# Designing a minibinder for a putative zinc metallopeptidase

The target is a putative neutral zinc metallopeptidase from Anaerococcus tetradius, or possibly one domain of it. Its site is mostly helical, with aliphatic and aromatic side chains interspersed with charged ones.

Target sequence: MQLLQRWRSDFTLAYVLAHEVGHHVQNQLGIIKQTSELRKKLSVTDYNRVSVAKELQADYFAGLFAYYLKEKGYLEAGDIEEAMNVASTIGDDRIQEMARRNVYVDSFTHGSSEQIKEAFELGFKYHDINHSMKFFDDL

Starting binder, 64 residues: SEEVEEIIERLREMADAMKELLRSLFGELGDEEAGENAVEAVEEIAEDIVEEIIEEAEEEEEDQ

Backbone model:
């Protein structure tokens, strides 16, 4: 009886779509290939840092998409504020609960809740691809 | 149901906006082919989500 409840939220619809689209954008940028090759070469611990950067970049793209959807009138200012709060809780199960029946979100070895919120905020602020690469600068 | 169709319509509207955005973003990078690949991916992802929504709605109807 509760299966459809999550889809009634405009943010949930937007986030589920944006997260998967973000991973596809990463594919087009060559990120998926590069990180897959690093997975073969790095220890589990070292690869976790790469995985966190990849996921933070996806959070950046979610913020980028949220900016554009707001500019087009599909999200209201209140929806953006809610999105930033949800992004700050990604370090727990909130995203998995919202996207439970999909292939988009896995269990987390993500950055902290603050890192996730910051990534989303940067995507909303800059809304370009070039700034999305910063998450790999310190690896 | 009508509620389900409204949800699907909102999803497809968001997907259309994202397609427009991706063409613009990859156009700025000078990579129109990547932009069109991304547009195709948005359509596929959105329709996969539509199928999930319909499947969940059908499961709820069967429980009644």
């Amino acid at each position: 009886m509760q299966l459809l409840q999550r889809w009634r939220s405009d943010f949930t619809l937007a986030y589920v779509l944006a997260h998967e689209v973000g991973h596809h954008v990463q594919n087009q940028l060559g990120i998926i290939k590069q990180t897959s090759e690093l997975r073969k070469k790095l220890s589990v611990t070292d690869y976790n840092r790469v995985s966190v950067a990849k996921e933070l970049q996806a959070d950046y793209f979610a913020g980028l998409f949220a900016y554009y959807l707001k500019e087009k009138g599909y999200l209201e200012a209140g929806d953006i504020e809610e999105a930033m709060n949800v992004a700050s809780t990604i370090g727990d199960d909130r995203i998995q609960e919202m996207a439970r029946r999909n292939v988009y979100v896995d269990s987390f070895t993500h950055g902290s809740s603050e890192q996730i919120k910051e990534a989303f905020e940067l995507g909303f602020k800059y809304h370009d691809i070039n700034h999305s690469m910063k998450f790999f600068d310190d690896l | 149901s009508e509620e389900v169709e409204e949800i699907i319509e909102r999803l497809r509207e968001m997907a259309d906006a994202m397609k427009e955005l991706l063409r613009s973003l990859f156009g700025e990078l000078g990579d129109e082919e990547a932009g069109e690949n991304a547009v195709e991916a948005v359509e596929e992802i959105a329709e996969d989500i539509v199928e999930e929504i319909i499947e969940e709605a059908e499961e709820e109807e069967e429980d009644q």

The binder meets the site with two helices. All structures and binding effects here are computed, not measured, and may be mistaken. Each mutant is made from, and compared with, the working design, meaning the best so far.

1. How would Met14→Asn/Ala15→Glu/Phe26→Met/Glu56→Lys change the binder's engagement with the target? It greatly weakens predicted engagement. In the working design, Met14 of the first helix lies against the target's Asp10, Leu13, Ala14 and Leu69, and Phe26 against target Val25, Gln28 and Leu29. Glu56, in the second helix, forms a salt bridge with target Arg6. The mutant cannot be placed reliably, so lost hydrophobic packing and charge repulsion are only plausible causes.

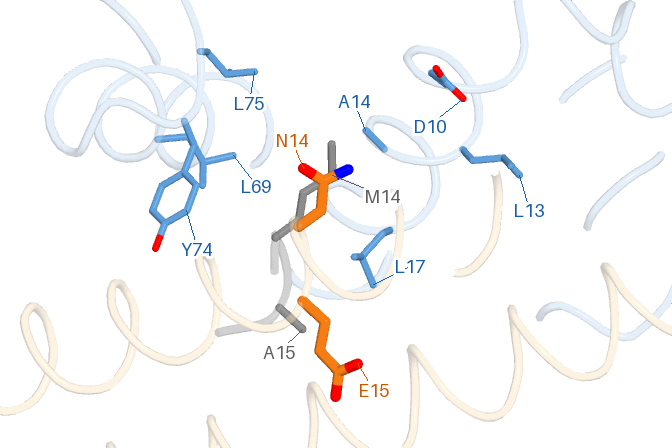
Met14→Asn/Ala15→Glu, with old side chains gray, new ones orange, and target residues including Asp10, Leu13, Leu17 and Leu69 blue. These views use one predicted model apiece and draw its polar contacts as dashes; the text counts only contacts that most of the models share.

2. Does Ala15→Met/Leu22→Lys leave binding unchanged? No, predicted binding falls sharply. Ala15 only grazes target Leu17, whereas Leu22, further along the first helix, rests on target Phe65. No dependable complex emerges for the mutant. Burying a charge beside that ring is a likely cost, though methionine may contribute.

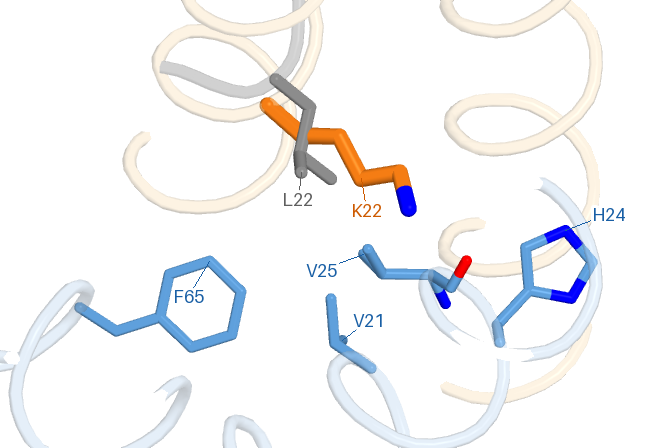
Leu22→Lys, overlaid on the working design's pose, with target Val21, His24, Val25 and Phe65.

3. Does Val4→Trp/Leu25→Lys hurt or help binding? Neither, by prediction. Tryptophan near the start of the first helix finds no lasting partner. Position 25 trades packing against target Ile129 for a hydrogen bond to the backbone of target His127, which may compensate. The working design stays as it is.

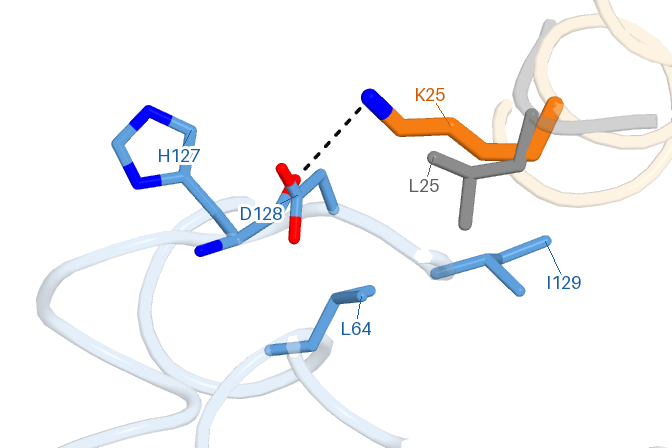
Leu25→Lys with target Leu64, His127, Asp128 and Ile129.

4. Can you tell whether Leu11→Gln/Leu22→Ala improves or worsens binding? It worsens predicted binding. Leu11 in the first helix touches target Leu13 and Leu17, but glutamine keeps only Leu13. Alanine at 22 scarcely reaches target Phe65. Both mutations thin the hydrophobic contact, and either could be responsible.

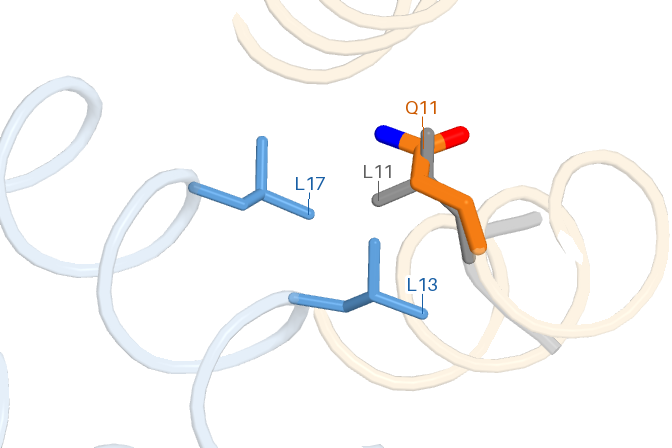
Leu11→Gln with target Leu13 and Leu17.

5. How would Met18→Ile/Leu21→Ala alter engagement? It strengthens modelled engagement. Isoleucine, in the middle of the first helix, keeps methionine's contacts with target Leu17, Ala18 and Phe65 and adds Leu69. The binder's Ala21 still meets target Phe65 and Tyr68 despite its smaller size. A stiffer, branched side chain may fit better at 18, but neither mutation is tested alone. Both enter the working design.

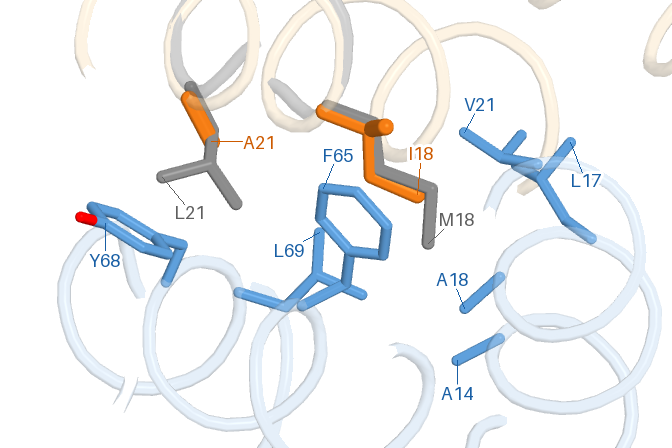
Met18→Ile/Leu21→Ala with target residues including Leu17, Ala18, Phe65, Tyr68 and Leu69.

6. Does Ile49→Phe leave binding unchanged? No, computed binding goes down. This second-helix position lies against target Trp7, Val16 and Leu17. Phenylalanine retains these and reaches target Glu20, but the binder's Ile7 loses target Leu13. The rigid ring may be too bulky to fit without disturbing the other helix.

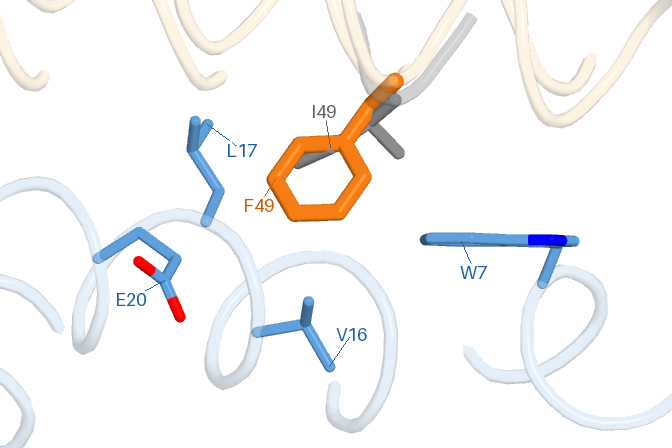
Ile49→Phe with target Trp7, Val16, Leu17 and Glu20.

7. Does Arg10→Leu hurt or help? Neither, as predicted binding is about the same. The first helix's Arg10 forms a salt bridge with target Asp10 and leans on target Leu13. Leucine gives up the charge pair but touches both residues, suggesting that this bridge is replaceable. The working design keeps arginine.

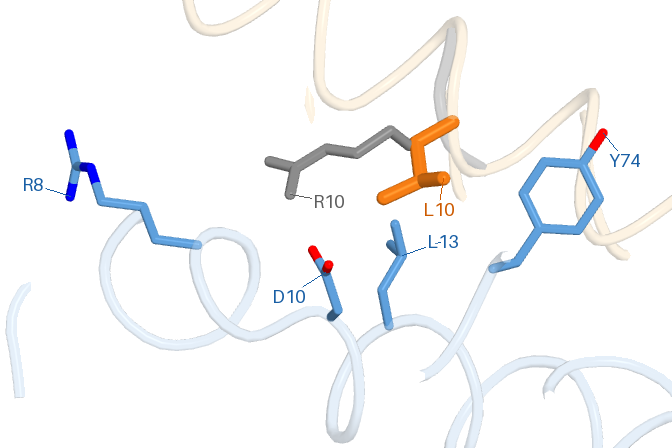
Arg10→Leu with target Arg8, Asp10, Leu13 and Tyr74.

8. Would Val4→Tyr/Ile7→Val/Arg10→Lys/Leu25→Val improve or worsen binding? It is predicted to worsen it. Shortening Ile7 sacrifices its packing against target Trp7 and Leu13, and Lys10 touches target Asp10 without a salt bridge. Tyr4 has no stable partner, while Val25 gains target Tyr68 and Ile129. The binder's Met14 also loses target Asp10 and Leu13, so a loosened early stretch of the first helix may outweigh the gains.

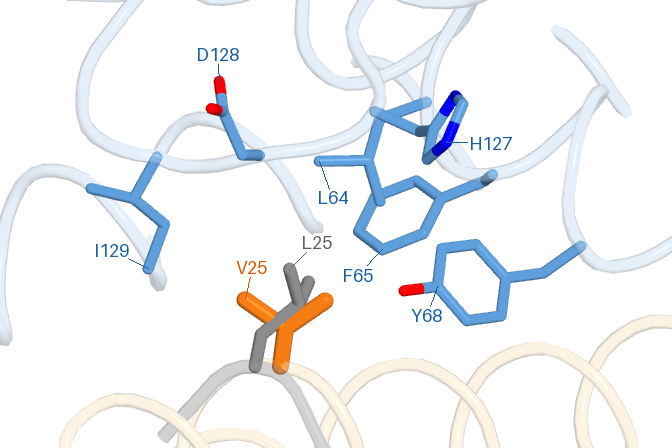
Leu25→Val with target residues including Leu64, Tyr68 and Ile129.

9. How would Ala15→Thr/Val42→Asn/Ile45→Gln/Ile53→Lys change engagement? It leaves predicted engagement about level. Along the second helix, Asn42 still meets target Val21, Gln45 keeps target Leu17 and Glu20 while hydrogen bonding to His24, and position 53 moves from target Trp7 to Leu13. The binder shifts, its Asp16 gaining a salt bridge to target Lys72 as its Glu3 loses one to target Arg8. These exchanges may cancel, and the mutations are not kept.

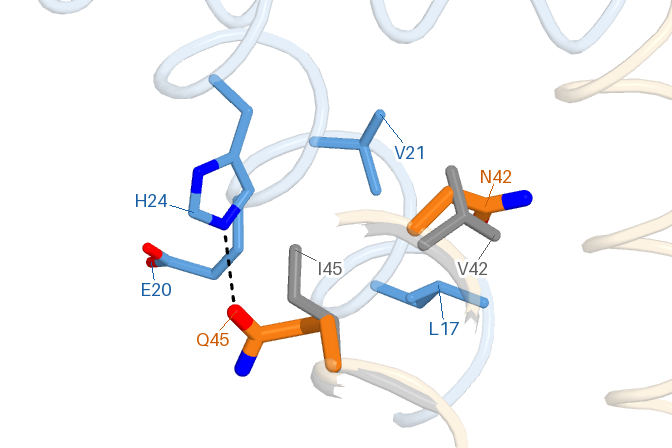
Val42→Asn/Ile45→Gln with target Leu17, Glu20, Val21 and His24.

10. Is binding unchanged by Ala17→Trp? No, it drops in the prediction. Ala17 in the first helix sits against target Tyr74. Tryptophan also reaches target Leu69, but the binder's Met14 loses that residue and its Ile18 loses target Phe65. The large ring seems to gain contact at its neighbours' expense.

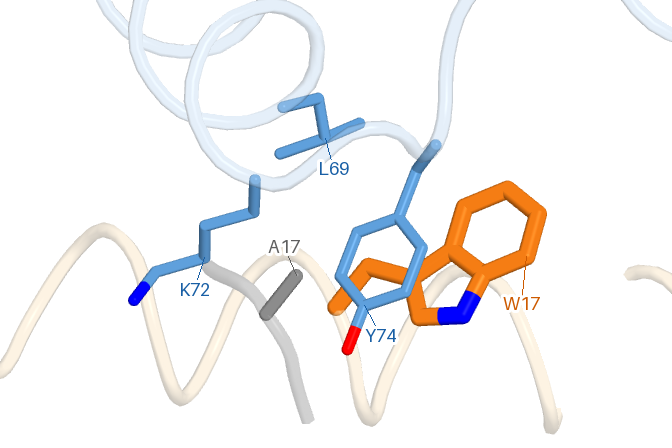
Ala17→Trp with target Leu69, Lys72 and Tyr74.

11. Does Val4→Leu/Ile18→Ala/Ala34→Asn/Glu56→Arg hurt or help? It hurts predicted binding severely. With no trustworthy placement of the mutant, only the old contacts offer clues. Alanine would remove much of Ile18's reach into target Leu17, Ala18, Phe65 and Leu69. Arginine at 56 would face target Arg6 with a like charge, as lysine would in mutant 1. Neither effect is isolated.

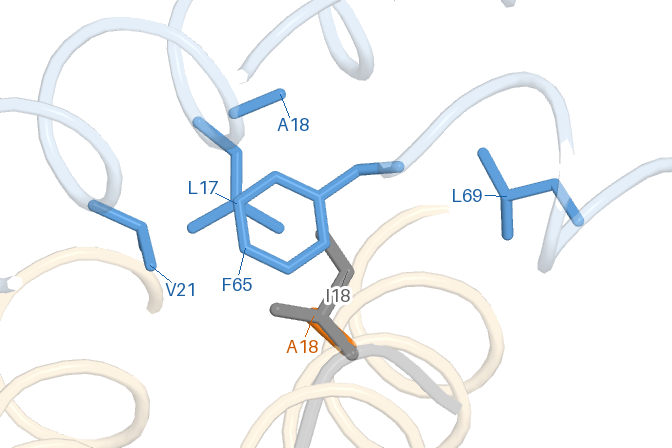
Ile18→Ala with target Leu17, Ala18, Val21, Phe65 and Leu69.

12. Can you tell whether Ala38→Leu improves or worsens binding? It improves computed binding. Alanine, early in the second helix, only brushes target Gln28, while leucine settles against target His24, Val25 and Gln28. The binder's Phe26 exchanges target Gln28 for Ile129. Leucine apparently fills unused space, and it joins the working design.

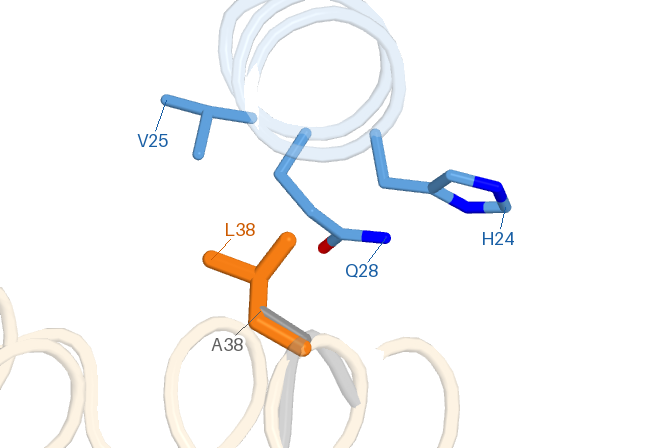
Ala38→Leu with target His24, Val25 and Gln28.

13. What would Ile45→Lys do to engagement? It weakens modelled engagement. Ile45 spans target Leu17, Glu20, Val21 and His24. Lysine keeps only Leu17 and Glu20 and forms no salt bridge with that glutamate. Since glutamine is tolerated in mutant 9, the likely problem is the charge, or packing lost without a compensating hydrogen bond, more than polarity itself.

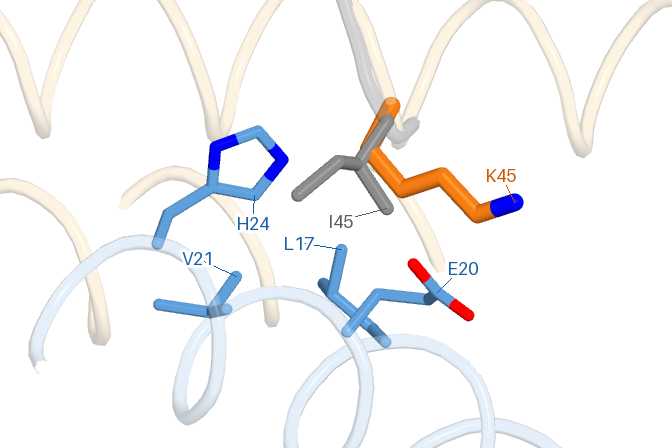
Ile45→Lys with target Leu17, Glu20, Val21 and His24.

14. Does Val42→Ala/Glu56→Asp leave binding unchanged? Yes, it is predicted to stay much the same. Aspartate preserves the salt bridge to target Arg6 and the hydrogen bond to target Trp7, suggesting that charge matters more than length. Alanine largely withdraws from target Val21, but the binder's Ile18 and Leu22 take up that contact. This mutant is not adopted.

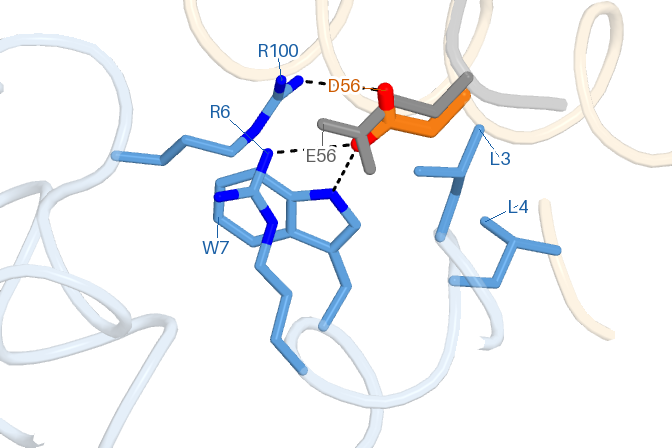
Glu56→Asp with target residues including Leu3, Arg6 and Trp7.

15. Does Glu13→Gly/Val42→Ala/Ile49→Met/Glu59→Ile hurt or help? It helps predicted binding. Met49 keeps target Trp7, Val16 and Leu17, and Ile59 keeps target Leu3, while Gly13 and Ala42 have only marginal contact. No new contact explains the gain. Flexible methionine may fit more comfortably, or isoleucine may suit the nonpolar Leu3 better than glutamate does. All four mutations are carried forward.

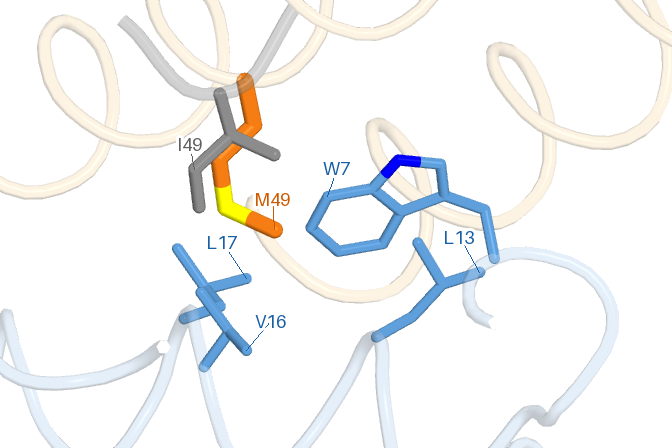
Ile49→Met with target Trp7, Leu13, Val16 and Leu17.

16. Would Ala17→Ile/Ala46→Ile improve or worsen binding? It worsens expected binding. Ile17 adds target Tyr68 and Leu69, and Ile46 in the second helix now rests on target Leu17, but the binder's Glu20 loses its salt bridge with target Lys72. Crowding at 17 would agree with the tryptophan result, although Ile46 may share the blame.

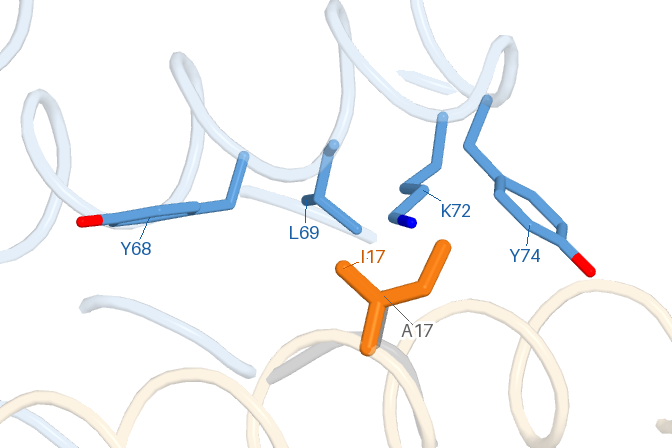
Ala17→Ile with target Tyr68, Leu69, Lys72 and Tyr74.

The best design is mutant 15, which carries Glu13→Gly/Met18→Ile/Leu21→Ala/Ala38→Leu/Val42→Ala/Ile49→Met/Glu59→Ile. Its interface is modelled with confidence, and it is predicted to bind far better than the starting design.

Final sequence: SEEVEEIIERLRGMADAIKEALRSLFGELGDEEAGENLVEAAEEIAEDMVEEIIEEAEIEEEDQ

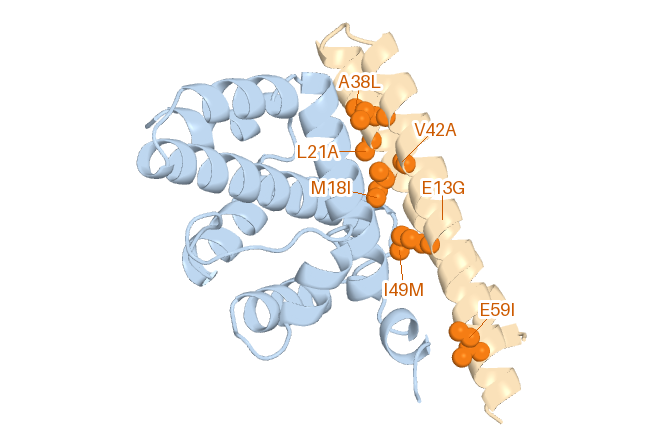
The whole final complex, with the target pale blue, the binder pale orange, and side chains that differ from the start as orange spheres.

Against this target, the predictions favor a hydrophobic face spread over both binder helices. On the first, Ile7, Met14, Ile18 and Leu22 cover the target's Trp7, Leu13, Leu17, Phe65 and Leu69. On the second, Leu38 fills the space by target His24, Val25 and Gln28, the only gain traced to a single mutation, while Ile45 and Met49 continue the packing toward target Trp7. An acidic residue at 56 pairs with target Arg6, and the binder's Glu20 with target Lys72. Binder positions 4, 10, 25 and 42 appear more forgiving.

The predictions disfavor bulk at binder position 17, phenylalanine at 49 and lysine at 45. On the weaker evidence of combined mutations, they also disfavor a positive charge at 56 and small or polar replacements at 7, 11, 14, 18 and 22. A larger side chain seems most useful where it fills vacant space and leaves its neighbours well engaged.